Side-chain replacements in a minibinder against 2-amino-4-hydroxy-6-hydroxymethyldihydropteridine diphosphokinase

The target was 2-amino-4-hydroxy-6-hydroxymethyldihydropteridine diphosphokinase from Candidatus Schneideria nysicola.

Target sequence: MKRIYLSLGSNIANPEYQINTALKAISDLPNTNLIASSSWYRSRPMGPQNQPDFLNIVVMLDTSLKPQILLDYIQKIEIQQGRIRQQRWGPRSIDIDILLFGEDRIKNSRLIIPHYDMYNRLFVLYPLYELDYPMNLLQKEKIKKRLIQDFNTLQYWDNIHRLCYYN

Starting binder sequence: MTAEEVEEEIEKVASVKLDSMVSFNRLKRLLEEFAAESSDSEEKEFFKRQARRLSKQHSESMKRFNRILRELKEKLKRLQQ

All structures were generated computationally, and all effects on binding were predicted from those structures rather than measured.

(1) The replacements L27Y and S61Q seemed to hurt predicted binding severely, so the starting design remained the baseline. Binder Leu27, in helix 1, had packed against target Tyr126 and Glu130, while Ser61, in helix 2, had only grazed target Asp158 and Asn159. The candidate could not be placed reliably on the target. Either larger side chain may have crowded the interface.

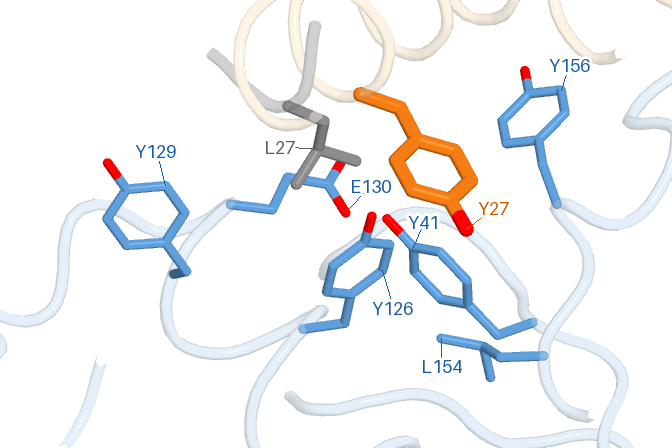
L27Y near target Tyr126, Tyr129 and Glu130, with the old side chain in gray, the new one in orange and target residues in blue. The close-ups each come from a single predicted structure, whose polar contacts are dashed; the text follows the consensus of the predictions, so the two can differ.

(2) It appeared that V16T with F65L left predicted affinity about where it was, and neither was kept. Binder Val16 had rested against target Arg162 and Leu163, whereas Thr16 met target Asn159. Binder Phe65 had covered target Asn159 and Ile160, but the smaller leucine only brushed Ile160 and Leu163. A hydrogen bond from binder Glu9 to target Tyr166 also disappeared, without evident net cost.

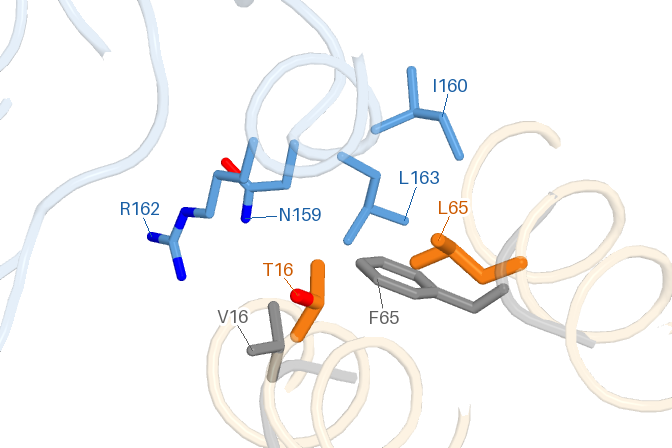
V16T and F65L beside target Asn159, Ile160, Arg162 and Leu163.

(3) The affinity of the candidate carrying A3V and K48E was estimated to be lower than that of the baseline, which was retained. Neither binder position made a steady target contact before or after replacement. Binder Glu9 lost its hydrogen bond to target Tyr166, but that had also happened in the neutral candidate 2, so the contacts did not explain the decline.

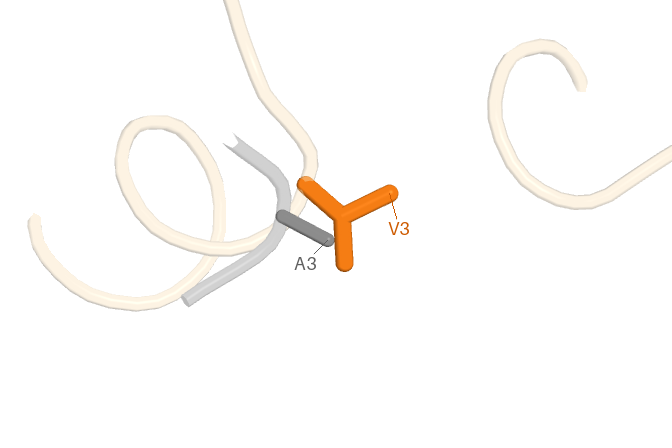
A3V, with no target residue close enough to be drawn.

(4) With F47Y and F65Y, the binder was expected to bind far less avidly, and both were discarded. Binder Phe47 had lain against target Lys144, Leu147 and Ile148, and Phe65 against target Asn159 and Ile160. No dependable binding geometry emerged. Tyrosine adds only a hydroxyl, which suggested that at least one site lacked the room or the hydrogen-bonding partner for that group.

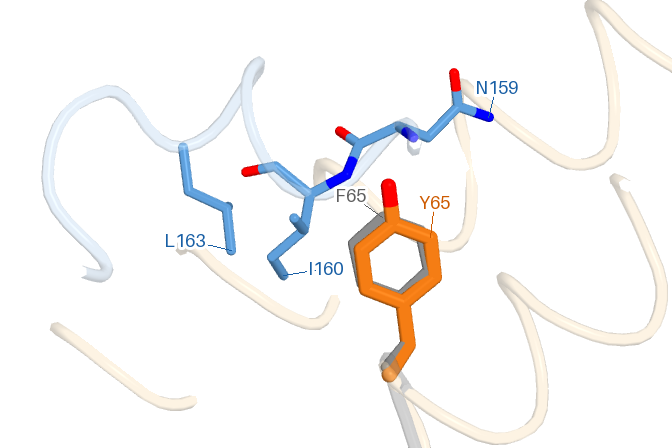
F65Y, superimposed on the baseline pose, near target Asn159, Ile160 and Leu163.

(5) V13A with S61T was predicted to be roughly neutral for binding, and the baseline stood. Binder Ala13 preserved the contact that valine had made with target Leu163. Binder Thr61, one methyl group larger than serine, settled against target Asp158, previously only lightly touched. The bond from binder Glu9 to target Tyr166 was again absent. These changes may have been unimportant or may have offset one another.

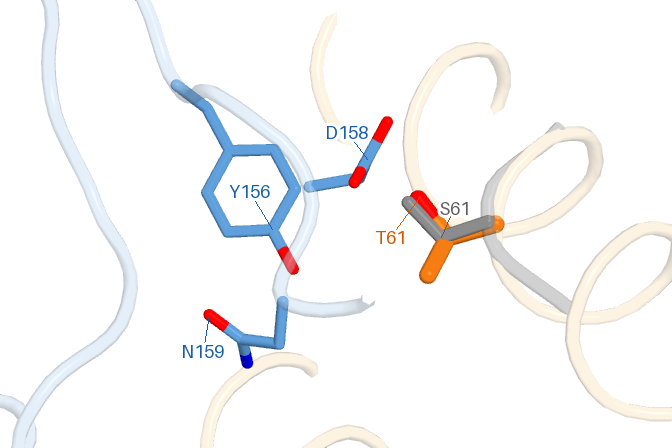
S61T beside target Tyr156, Asp158 and Asn159.

(6) L54M and R64K together seemed to weaken modelled binding and were not adopted. Binder Leu54 had packed against target Tyr156, whereas methionine met Tyr126 instead. Binder Lys64 kept arginine's salt bridge to target Asp158 but lost its packing against Ile160, hinting that charge alone was insufficient there. Binder Arg53 gained a hydrogen bond to target Asn152, while binder Glu9 lost its bond to target Tyr166.

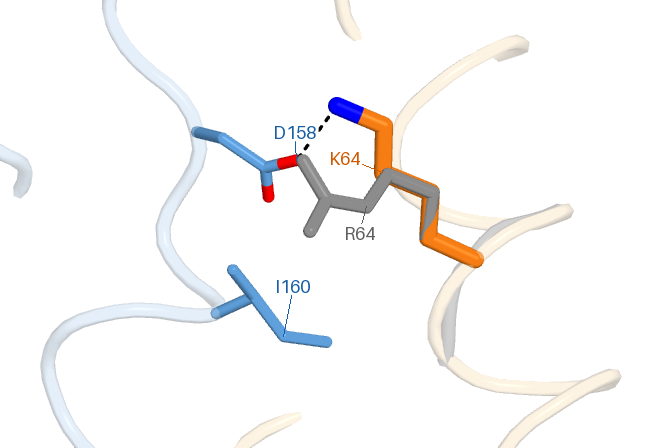
R64K beside target Asp158 and Ile160.

(7) It appeared that L27K with E43Y left computed affinity far lower, so the baseline was unchanged. Binder Leu27 had contacted target Tyr126 and Glu130, and binder Glu43 had formed a salt bridge with target Lys144 while resting on Ile148. The new complex was too uncertain to interpret. Partial burial of a lysine charge, loss of the salt bridge, or both could have been responsible.

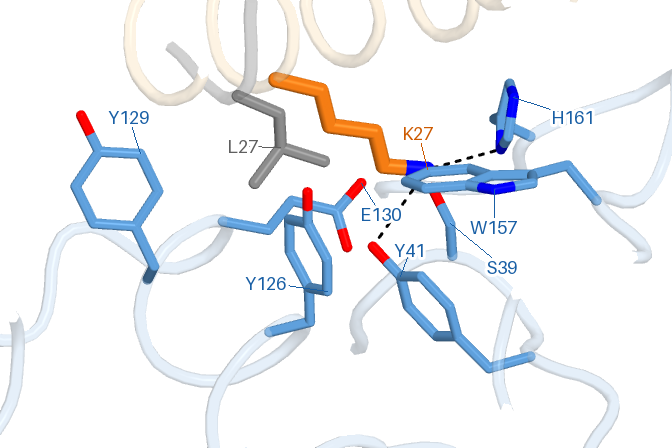
L27K among target Tyr41, Tyr126, Tyr129 and Glu130.

(8) With S38F and F65N, the binder was predicted to hold the target much less tightly, and the pair was dropped. Binder Ser38, in a loop, had scarcely reached target Lys144, while binder Phe65 had packed against target Asn159 and Ile160. No trustworthy pose was obtained. A small polar amide was plausibly a poor substitute for the ring beside Ile160, although added bulk in the loop could also have interfered.

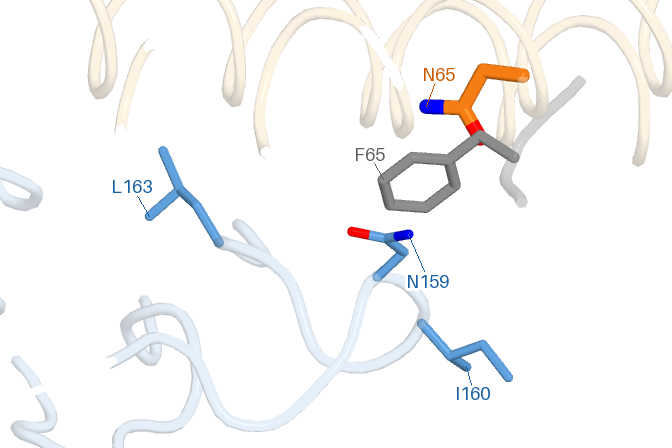
F65N near target Asn159, Ile160 and Leu163.

(9) D19N with F34V was computed to be detrimental to binding and was not carried forward. Binder Phe34 had spanned target Ile143, Lys144 and Leu147, but valine reached only Lys144. Binder Asn19 lacked aspartate's faint contact with target Arg162. Although binder Arg26 gained packing against target Tyr129, binder Phe46 parted from target Leu147 and Ile148, and binder Val16 from target Leu163. The shorter side chain at position 34 may have loosened a wider hydrophobic cluster.

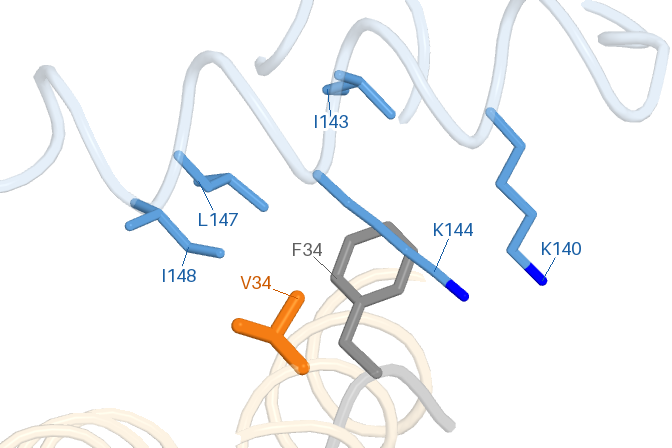
F34V facing target Lys140, Ile143, Lys144, Leu147 and Ile148.

(10) F34D and L72R seemed to damage predicted binding greatly, and the baseline was kept. Binder Leu72 had only skimmed target Tyr166, whereas binder Phe34 had covered the nonpolar target residues Ile143 and Leu147. New contacts could not be assigned with confidence. The cost of stripping water from a carboxylate against that surface offered a likely explanation, though F34D was not tested alone.

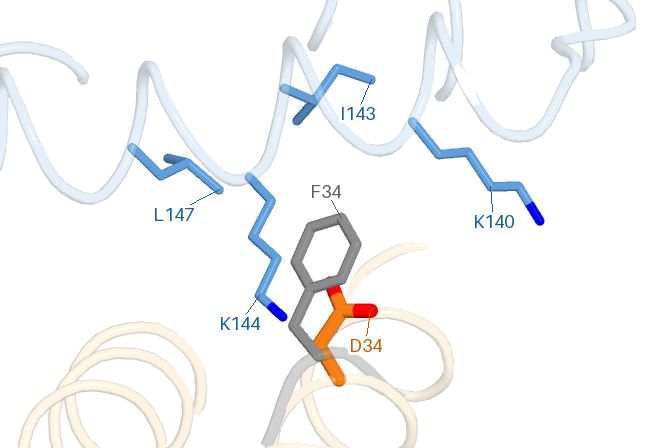
F34D, superimposed on the baseline pose, near target Ile143, Lys144 and Leu147.

(11) It appeared that E33H with I68V left modelled affinity much reduced, and neither was retained. Binder Glu33 had made marginal contact with target Lys140, and binder Ile68 had leaned on target Ile160. The candidate had no well-defined placement. It removed a negative charge near a lysine and shortened a packing side chain, but these modest changes did not clearly account for so large a loss.

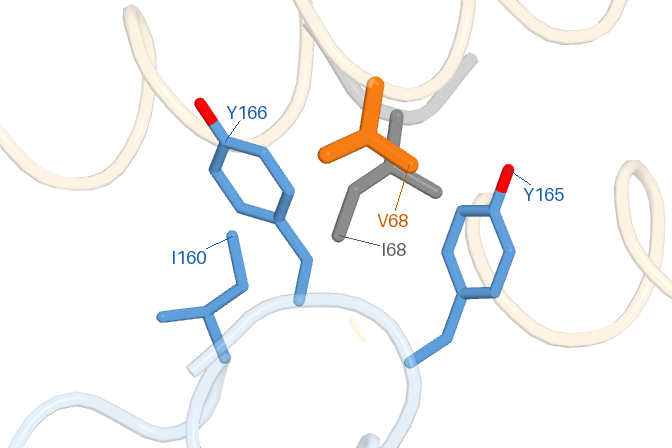
I68V near target Ile160, Tyr165 and Tyr166.

(12) The affinity of the candidate bearing L31I and I68M was estimated to fall below that of the baseline, which stayed in place. Binder Leu31 had lightly touched target Tyr126 and Leu147, while isoleucine grazed only Tyr126. Binder Met68 made no steady contact, and binder Glu9 lost its bond to target Tyr166. Together with candidate 11, this suggested that isoleucine's shape at position 68 suited target Ile160, although both candidates carried second replacements.

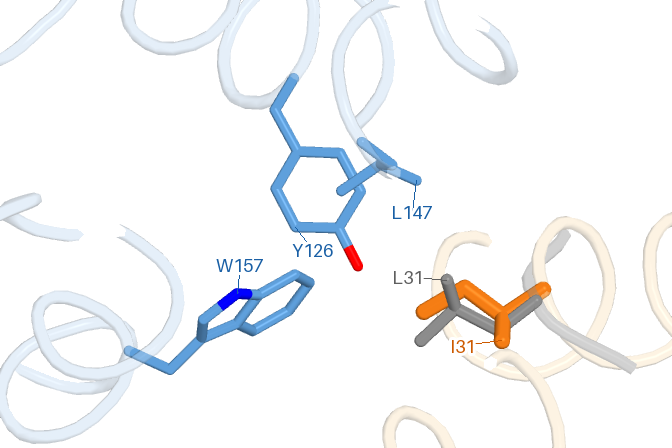
L31I near target Tyr126, Leu147 and Trp157.

(13) With S20A and L30F, the binder was expected to bind less avidly, and the pair was set aside. Binder Ala20 still touched target Asn159 but lacked the hydroxyl that had hydrogen-bonded to it. Binder Phe30 kept leucine's contact with target Tyr129 and extended to Glu130. Nearby, binder Ser23 stopped packing against Glu130. Binder Arg26 gained packing there but lost both its hydrogen bond to the Glu130 backbone and its packing against target Asp132, perhaps displaced by the ring.

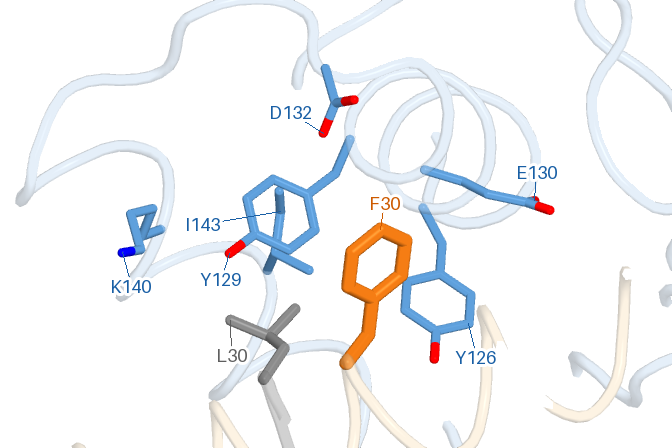
L30F beside target Tyr126, Tyr129, Glu130 and Asp132.

(14) L30F with L72I was predicted to be strongly detrimental to binding, leaving the baseline unchanged. Binder Phe30 remained against target Tyr129, while Ile72 lost leucine's slight contact with target Tyr166. Binder Val16 separated from target Arg162, and target Glu130 again lost packing from binder Ser23 and its backbone hydrogen bond from binder Arg26. The repeated disturbance of Arg26 implicated the shared phenylalanine, without explaining why this decline was larger.

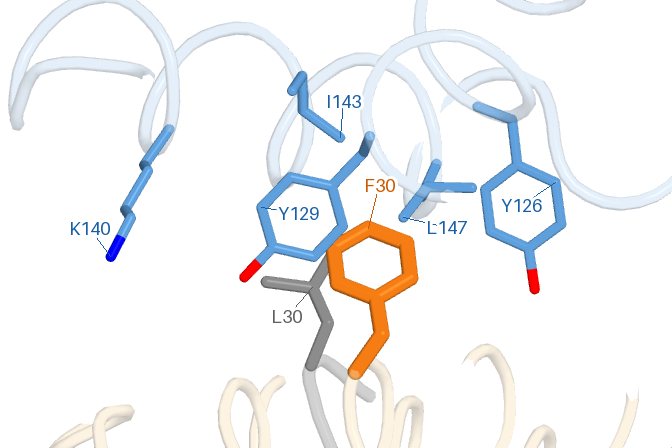
L30F beside target Tyr129, Lys140, Ile143 and Leu147.

(15) S23G and E37Q seemed to help predicted binding, and this candidate became the baseline. Binder Ser23 had packed against and hydrogen-bonded to target Glu130, which glycine hardly touched. Binder Glu37 had formed a salt bridge with target Lys144 but also lay near the like-charged Glu141; neutral glutamine only brushed both. Relief of that repulsion may have outweighed the lost polar contacts, or glycine may have eased the fit of helix 1. The two contributions were not separated.

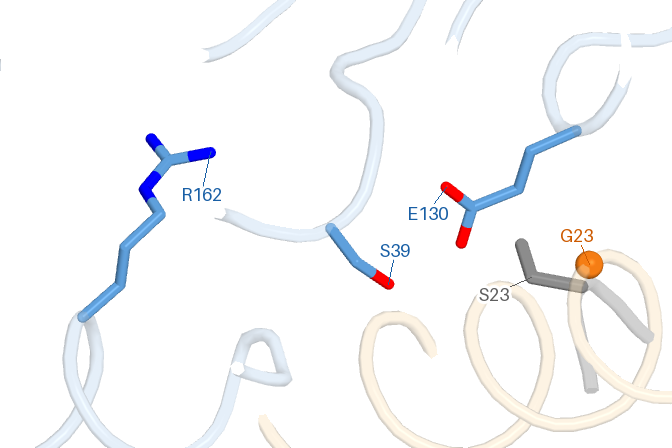
S23G near target Ser39, Glu130 and Arg162.

(16) It appeared that L27F with F46M left predicted affinity far below that of the new baseline, and both were rejected. Binder Leu27 had fitted against target Tyr126 and Glu130, and binder Phe46 against target Leu147, Ile148 and Phe151. No reliable arrangement of the complex was found. As in candidates 1 and 7, replacing Leu27 accompanied a large loss, suggesting a site selective for leucine, although removing the ring at position 46 could also have mattered.

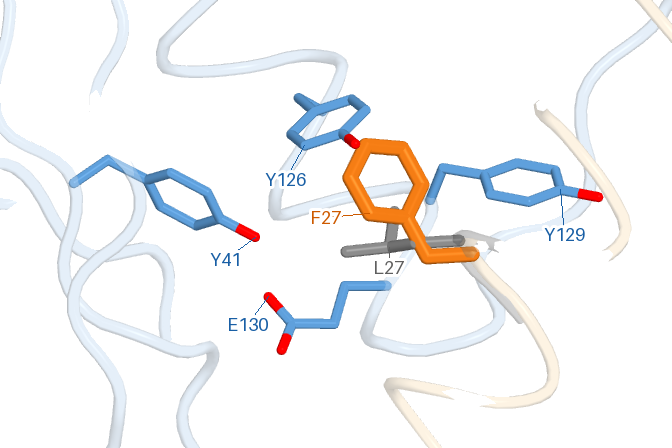
L27F, superimposed on the baseline pose, near target Tyr41, Tyr126, Tyr129 and Glu130.

(17) The affinity of the candidate with K12E and V22K was estimated to exceed that of the baseline, and both were kept. Binder Lys12 had made no steady contact, whereas Glu12 packed against target Leu163, presumably through its methylene groups. Binder position 22 made no lasting contact as either valine or lysine. The added packing may have helped, as may a more polar residue away from the interface, but neither replacement could be credited alone.

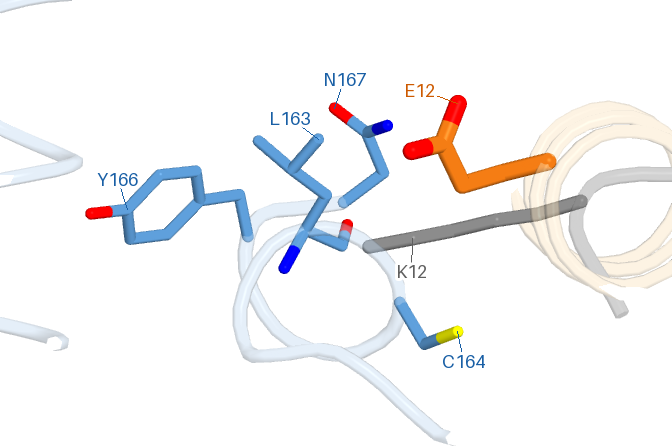
K12E near target Leu163, Cys164, Tyr166 and Asn167.

Candidate 17, carrying K12E, V22K, S23G and E37Q, was the best design overall. It was predicted to bind far better than the starting design, and its interface was modelled with confidence.

Final binder sequence: MTAEEVEEEIEEVASVKLDSMKGFNRLKRLLEEFAAQSSDSEEKEFFKRQARRLSKQHSESMKRFNRILRELKEKLKRLQQ

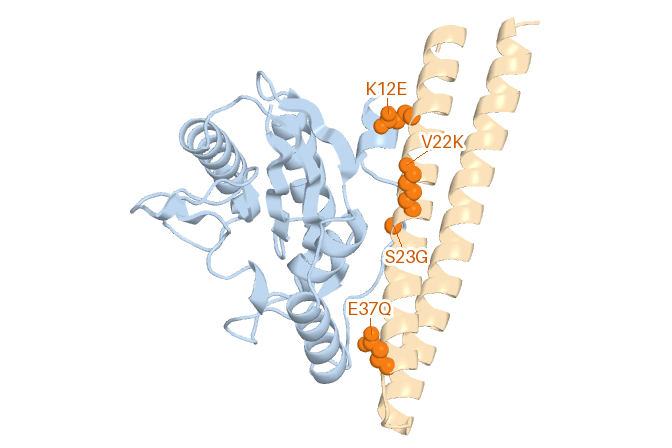
The final complex, with the target in pale blue, the binder in pale orange and side chains that differ from the start as orange spheres.

The predictions favored a binder with closely fitted hydrophobic side chains. Binder Phe34, Phe46 and Phe47 together covered target Ile143, Leu147, Ile148 and Phe151, while binder Leu27 and Leu30 met target Tyr126 and Tyr129. Along helix 2, Leu54 and Gln57 lay against target Tyr156, and binder Phe65 and Ile68 against target Ile160. Complementary charges accompanied this packing: binder Arg26, Glu33, Glu43 and Arg64 paired with target Asp132, Lys140, Lys144 and Asp158, respectively.

Predicted gains came with binder Gly23 plus a neutral Gln37 near target Glu141, and with binder Glu12 plus Lys22. The predictions disfavored candidates with aromatic residues at binder positions 27 or 30, charges at 27 or 34, a smaller side chain at 34, polar groups at 47 or 65, or valine or methionine at 68. Because every candidate carried paired replacements, these preferences for individual positions remained inferences.